The target is a pectinesterase inhibitor domain-containing protein from Malvaceae.

Target sequence: MASQSHFINVIFTILFLSINVFSPSRVSASKALIAKVCGDDAILDHDFCLKALSNAQANAAKSVNQLVDVAMKEAVAKAHTTLKIIVEMMKKPSSPATLDALKTCQNVYKNSIRSFGMISDELSEDAMSANYDVSLIGPDAETCIKALAAASVNAPEIANGNHDLQYFSSLGHGMTAKMN

Starting minibinder sequence: QISPEERALLEKLYEELLRELEAAESGGPPPPSAPPSRRGRTPAHRKRNLFRFQRAVDKGDVSMALEIYNA

Folding the sequences together gives this model.
């Protein structure tokens, strides 16, 4: 009588442990992966990393490559928003110096969108190329910054976009630094 | 900072990469000058490398441009 009851309790304990280990570890692995990535010493701004990966797509990621893809898609979306603002400003009557500065920024943003957009595919082929290419985007934002300053253009929304280019470039560079 | 000789070379290499991309997009055979290492590449890979090559040239990075050309 007691051995049947003991046998049943042991089976429930084993099944219960198996279910709990399996279910929580899948969810915990996603959040643990984000914490590990954002806590790595290659990530210069840990709070920005956590903020950029605080979304459903990042929480569903199962690899660092998928986290990179999430971050790079966000960078593309933010860069597109700033590009629209630049294009709208270029339609307004402005001095030739202002239009030349805005054209410089337009080219920077077109190139940045293309560069962020290719990183995930590059990772599948060559992590060193992806790491290098994403690292160039933040410094390219300086070209836009300097052009606007030289023309005395006051554009807070473009300044915010330039900051975003620098932060996502640094994030992508840090995330890809150890994947070779 | 790029010498005239380097610029002429890089322009020639760019045109070669562009012809290889155009052939790949049309489904035709690779140009006779294409090295074996580049013959199996996809149009998407070739588009990326053409952009990366031009960007390296624009930055005056001849070493990187040649590295991309040979990749």
């Amino acid at each position: 009588m007691a051995s049947q009851s003991h046998f049943i309790n042991v089976i429930f304990t084993i099944l219960f442990l198996s279910i709990n280990v399996f279910s929580p570890s899948r969810v915990s692995a996603s959040k643990a992966l984000i914490a590990k990535v954002c806590g790595d010493d290659a990530i210069l701004d840990h709070d920005f990393c956590l903020k950029a990966l605080s979304n459903a797509q990042a929480n569903a990621a199962k690899s660092v490559n998928q986290l990179v893809d999430v971050a790079m898609k966000e960078a593309v979306a933010k860069a597109h928003t700033t590009l629209k603002i630049i294009v709208e400003m270029m339609k307004k009557p402005s001095s030739p110096a202002t239009l030349d500065a805005l054209k410089t920024c337009q080219n920077v943003y077109k190139n940045s969108i293309r560069s962020f957009g290719m990183i995930s595919d590059e990772l599948s082929e060559d992590a060193m190329s992806a790491n290098y290419d994403v690292s160039l985007i933040g410094p390219d934002a300086e070209t836009c910054i300097k052009a606007l300053a030289a023309a005395s253009v006051n554009a807070p929304e473009i300044a915010n976009g330039n900051h975003d280019l620098q932060y996502f470039s640094s994030l992508g560079h840090g995330m890809t630094a150890k994947m070779n | 900072q790029i010498s005239p000789e380097e610029r002429a070379l890089l322009e020639k290499l760019y045109e070669e990469l562009l012809r290889e991309l155009e052939a790949a997009e049309s489904g035709g055979p690779p140009p006779p000058s294409a090295p074996p290492s580049r013959r199996g590449r996809t149009p998407a890979h070739r588009k990326r490398n053409l952009f990366r090559f031009q960007r390296a040239v624009d930055k005056g990075d001849v070493s990187m441009a040649l590295e991309i050309y040979n990749a």

All structures and binding effects here are computed, and none has been measured experimentally.

Design 1 changes the binder's phenylalanine 51 to methionine. Is it predicted to be affinity-enhancing, affinity-reducing or neutral?

Result: Strongly affinity-reducing, by prediction. Phe51, in the binder's second helix, rests against the target's Asn111, Arg114 and Met118. With methionine, no reliable bound arrangement emerges, perhaps because a flexible chain fits less snugly than a flat ring. The starting design remains the current lead.

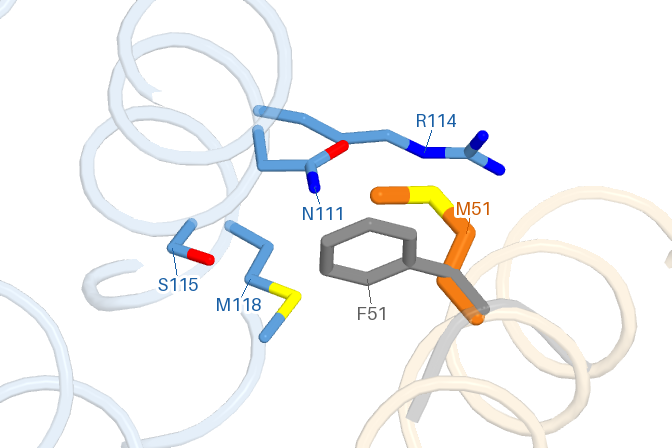
Phenylalanine 51 to methionine, overlaid on the lead's pose near target Asn111, Arg114, Ser115 and Met118, with the old side chain gray, the new one orange and target residues blue. Here and below, any dashes link polar atoms that lie close in one sampled model; the description keeps to bonds found in a majority of the models.

Does predicted binding rise after changing the binder's phenylalanine 51 to serine in design 2?

Result: No, it falls steeply. The model cannot settle on a complex. Small, polar serine probably leaves bare the target surface that the ring covers, and the substitution is dropped.

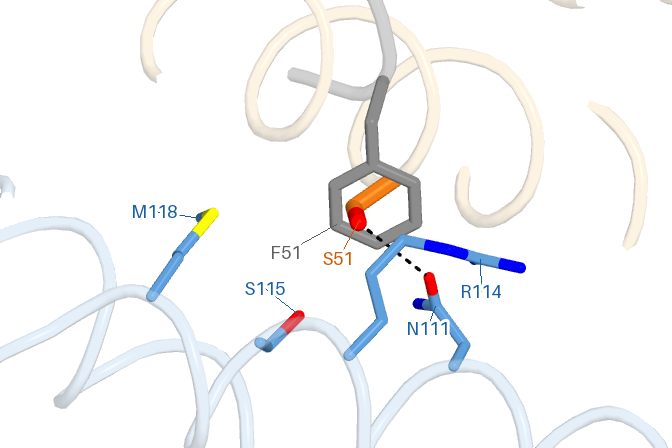
Phenylalanine 51 to serine, near target Asn111, Arg114, Ser115 and Met118.

Design 3 changes the binder's lysine 47 to glutamate, phenylalanine 51 to tyrosine and arginine 55 to leucine. How would this alter the modeled interaction?

Result: It would weaken it greatly. Glu47 replaces a backbone hydrogen bond to target Arg114 with a salt bridge. Tyr51 still lies against Arg114 and Met118, and hydrogen-bonds to target Ser115 and the Asn111 backbone. Leu55, however, only grazes Asn111 and Ser115, losing arginine's salt bridge to target Asp133, hydrogen bond to Ser115 and packing against Leu136. Those losses may outweigh the gains, though no substitution is isolated. None is kept.

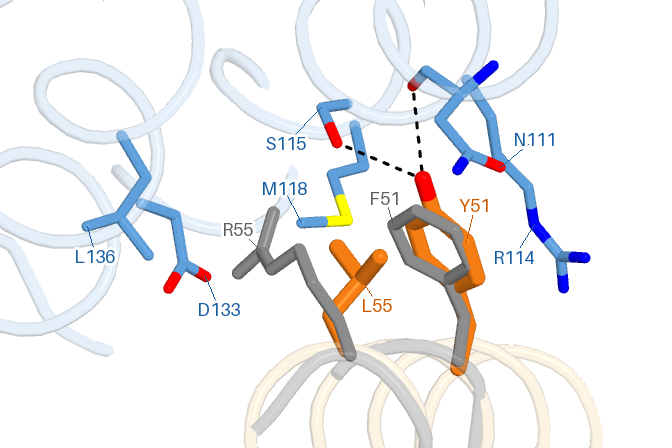
Phenylalanine 51 to tyrosine and arginine 55 to leucine, near target Asn111, Arg114, Ser115, Met118, Asp133 and Leu136.

Design 4 changes the binder's lysine 47 to leucine, phenylalanine 51 to leucine and arginine 55 to tyrosine. Is this expected to be harmful or helpful?

Result: Very harmful to predicted binding, apparently. No dependable pose is found. The second helix loses both the ring at 51 and the charge that pairs with target Asp133, and any of the substitutions could be responsible. The lead stands.

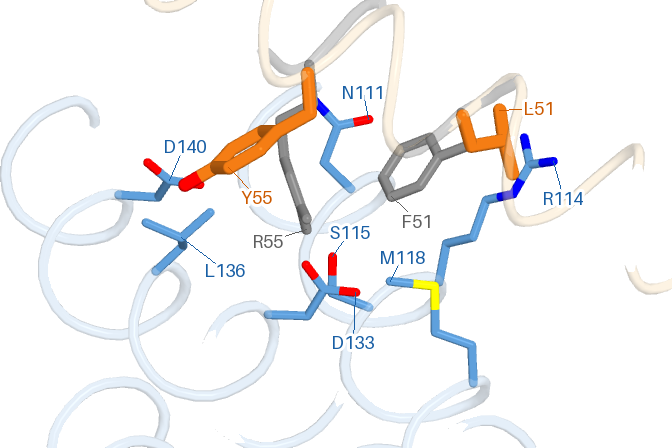
Arginine 55 to tyrosine and phenylalanine 51 to leucine, overlaid on the lead's pose near target Arg114, Met118, Asp133, Leu136 and Asp140.

Design 5 changes the binder's phenylalanine 51 to valine, arginine 52 to glutamate and arginine 55 to lysine. Is predicted binding stronger or weaker?

Result: Much weaker, with the binder's placement uncertain. In the lead, Arg52 forms salt bridges with target Glu122 and Asp133, which would probably repel a glutamate. Valine also removes the ring at 51, and lysine is shorter than arginine, so the cause is ambiguous. All are discarded.

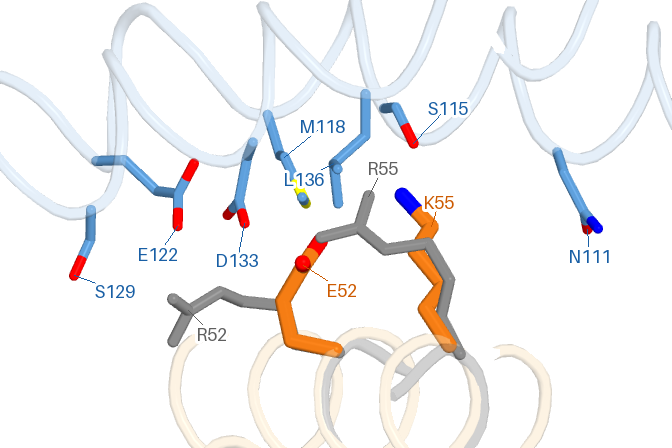
Arginine 52 to glutamate and arginine 55 to lysine, overlaid on the lead's pose near target Met118, Glu122, Ser129, Asp133 and Leu136.

Classify design 6, the binder's phenylalanine 51 to glutamate, as affinity-enhancing, affinity-reducing or neutral in the model.

Result: Sharply affinity-reducing, as computed. No convincing complex forms. Although target Arg114 offers an opposite charge, a carboxylate seems a poor replacement for a ring lying against Met118. Phe51 stays.

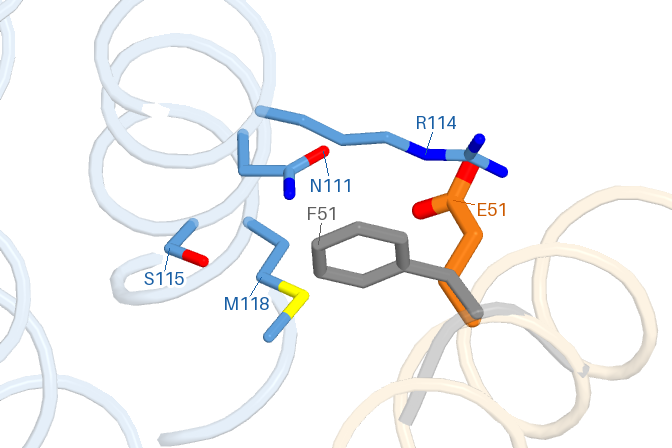
Phenylalanine 51 to glutamate, overlaid on the lead's pose near target Asn111, Arg114, Ser115 and Met118.

Does computed binding rise after changing the binder's arginine 52 to tyrosine in design 7?

Result: No, it drops heavily. Besides its salt bridges, Arg52 touches target Met118 and hydrogen-bonds to Ser129. Tyrosine yields no trustworthy pose, possibly because its wide, rigid ring fits this space badly. The lead is unchanged.

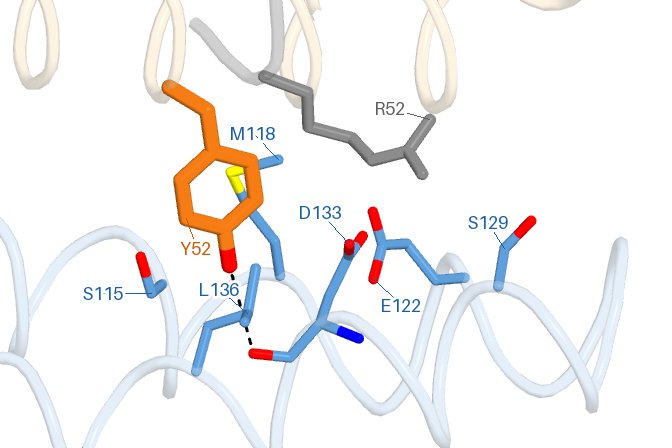
Arginine 52 to tyrosine, near target Met118, Glu122, Ser129 and Asp133.

How would changing the binder's histidine 45 to glutamine in design 8 affect the modeled interaction?

Result: It would strengthen it. His45, in the second helix, hardly reaches target Glu125, whereas Gln45 hydrogen-bonds to it. The flexible amide probably presents a donor to the carboxylate more easily. This design becomes the current lead.

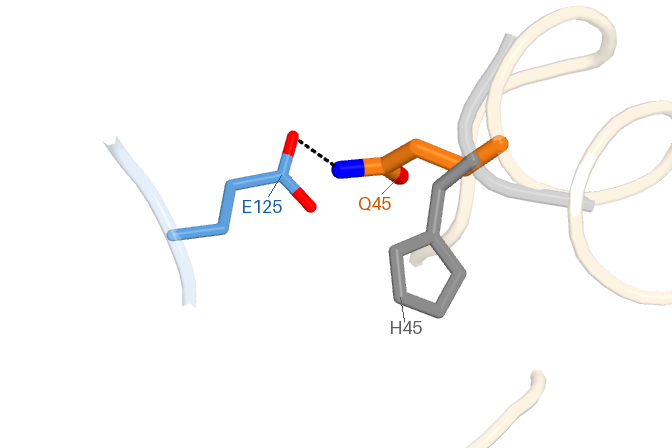
Histidine 45 to glutamine, near target Glu125.

In design 9, is changing the binder's phenylalanine 51 to histidine expected to be harmful or helpful?

Result: Very harmful, the prediction suggests. The model finds no secure placement. In these surroundings, a smaller, more polar ring may not replace phenylalanine's packing against target Asn111, Arg114 and Met118. Design 8 remains the lead.

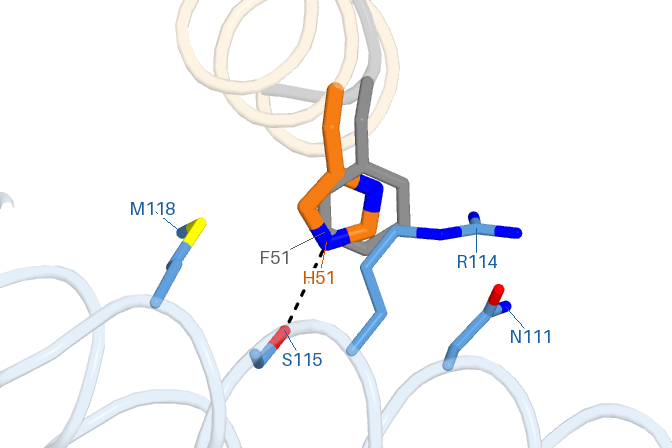
Phenylalanine 51 to histidine, near target Asn111, Arg114, Ser115 and Met118.

Pick the word for the predicted binding of design 10, the binder's arginine 52 to valine: stronger or weaker?

Result: Much stronger. Val52 gives up the salt bridges to target Glu122 and Asp133 and the contact with Met118, nestling against Ser129 and Asp133 instead. Binder Arg48 gains a salt bridge to target Asp121, and binder Arg55 gains one to target Asp140, while Phe51 loses touch with Asn111. A compact side chain may let the helix seat better, which would also fit tyrosine's poor showing. This is the new lead.

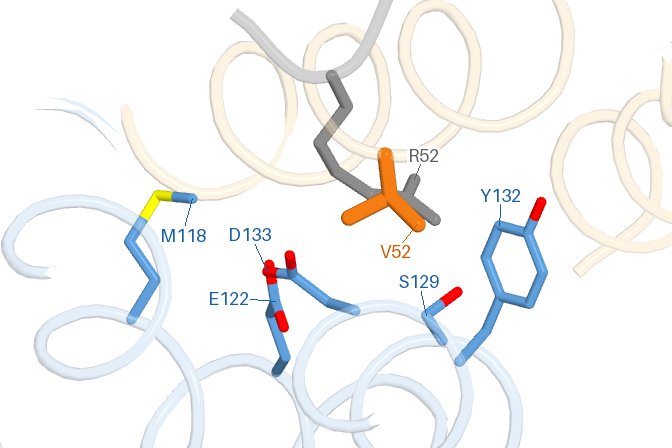
Arginine 52 to valine, near target Met118, Glu122, Ser129, Tyr132 and Asp133.

Is design 11, the binder's glutamate 67 to valine, predicted to be affinity-enhancing, affinity-reducing or neutral?

Result: About neutral, by prediction. Glu67, in the third helix, leans on target Met128, which the shorter valine only brushes. Binder Asp61 gains a hydrogen bond to target Tyr132, perhaps offsetting a small loss. Design 10 stays the lead.

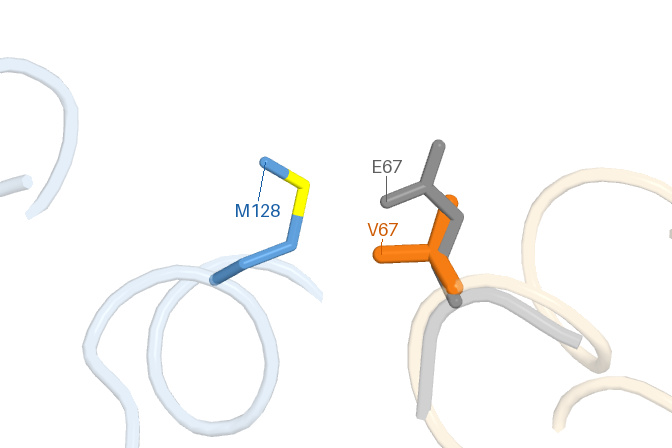
Glutamate 67 to valine, near target Met128.

Design 12 changes the binder's proline 36 to glycine, glutamine 45 to histidine and methionine 64 to glutamate. Does predicted binding rise?

Result: No, it falls a long way, leaving no well-defined complex. Pro36 sits in a loop without lasting target contact, and His45 undoes an earlier gain. Met64, in the third helix, lies against target Met128 and Tyr132, a largely nonpolar patch likely to disfavor a charge. The individual effects cannot be separated, and none is kept.

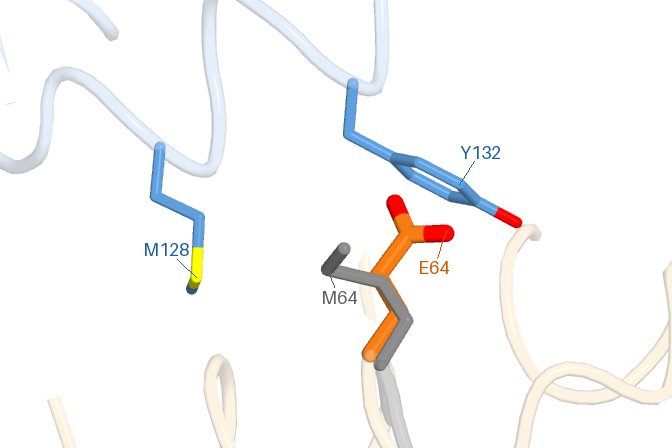
Methionine 64 to glutamate, overlaid on the lead's pose near target Met128 and Tyr132.

Design 13 changes the binder's tyrosine 14 to glutamate, glycine 28 to leucine and phenylalanine 51 to histidine. What would this do to the modeled interaction?

Result: It would strengthen it. Position 14, in the first helix, and position 28, in a loop, make no consistent target contact before or after. His51 keeps the packing against target Arg114 and Met118 and adds hydrogen bonds to Ser115 and Asp133. Binder Val52 now meets target Glu122, and binder Arg55 and Asp61 hydrogen-bond to the target's Asp133 backbone and Tyr132, respectively. Binder Ala71 loses contact with target Asp126.

Histidine fares poorly in design 9, so context appears to matter. Having valine at 52 may free Asp133 for it, but the distant substitutions could also contribute. All three pass into the new lead.

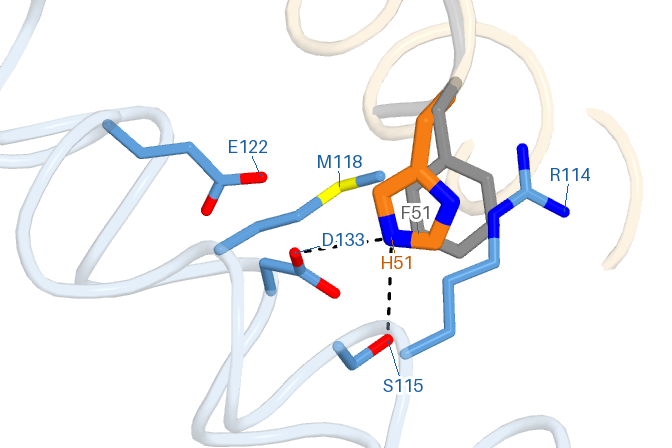
Phenylalanine 51 to histidine, near target Arg114, Ser115, Met118, Glu122 and Asp133.

In design 14, is changing the binder's arginine 48 to glycine expected to be harmful or helpful?

Result: Very harmful, according to the model. Arg48 stretches along target Met118, Asp121 and Glu122, forming salt bridges with Asp121 and Glu125. Glycine retains only faint contact and may also loosen the second helix. Binder Arg41 picks up Glu125 and binder Ala44 meets Asp121, apparently without compensating, while Asp61 loses target Tyr132. Arg48 stays.

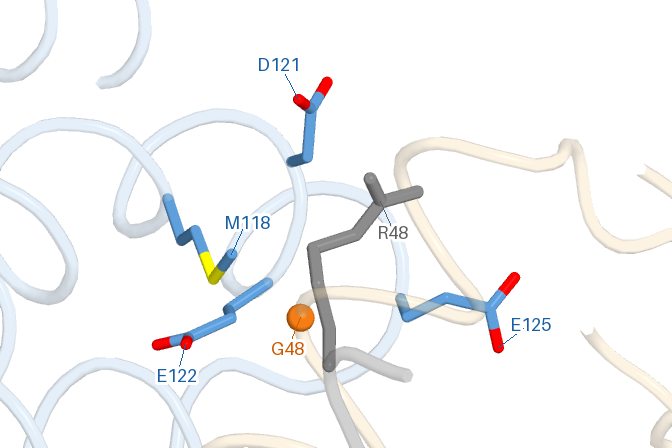
Arginine 48 to glycine, near target Met118, Asp121, Glu122 and Glu125.

Is the predicted binding of design 15, the binder's glutamate 67 to leucine, stronger or weaker?

Result: Neither; about equal. Leucine rests on target Met128 as glutamate does, and binder Arg55 gains a hydrogen bond to target Ser115. Together with the valine result, this suggests that nonpolar character adds little here. The lead keeps Glu67.

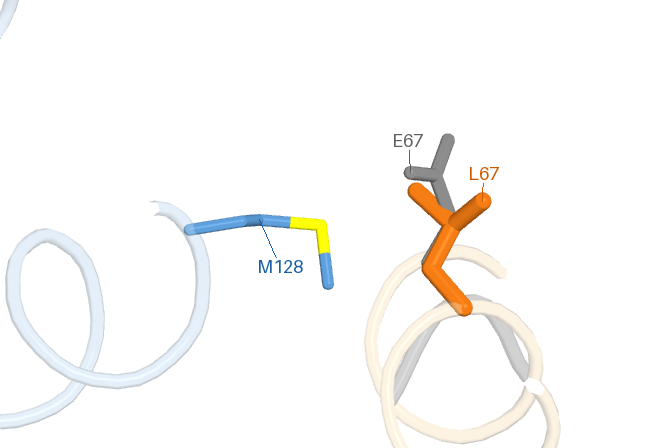
Glutamate 67 to leucine, near target Met128.

Design 13 is the best overall, with a confidently modeled interface and far better predicted binding than the start. It carries Glu14, Leu28, Gln45, His51 and Val52.

Final sequence: QISPEERALLEKLEEELLRELEAAESGLPPPPSAPPSRRGRTPAQRKRNLHVFQRAVDKGDVSMALEIYNA

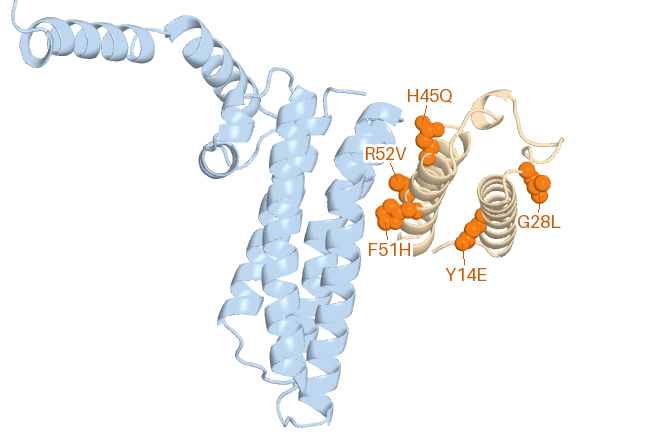
The final complex, with the target pale blue, the binder pale orange and side chains that differ from the start as orange spheres.

Against this largely acidic, helical surface, the predictions favor long, positive binder side chains at 48, facing target Asp121 and Glu125, and at 55, facing Asp133 and Asp140. Binder Lys59 also pairs with Asp140, though it is never varied. They favor glutamine at 45 near target Glu125, and compact valine at 52 despite the nearby acids. Position 51 suits a flat ring against target Arg114 and Met118: phenylalanine, or histidine in the company of Val52, Glu14 and Leu28. Binder Ala56, Asp61, Met64 and Ile68 surround target Tyr132, while position 67 tolerates glutamate, valine or leucine beside Met128.

The predictions disfavor glycine at 48, the nonaromatic residues tried at 51, and tyrosine at 52. On the weaker evidence of combined substitutions, they also discourage replacing Arg55 or putting a negative charge at 52 or 64.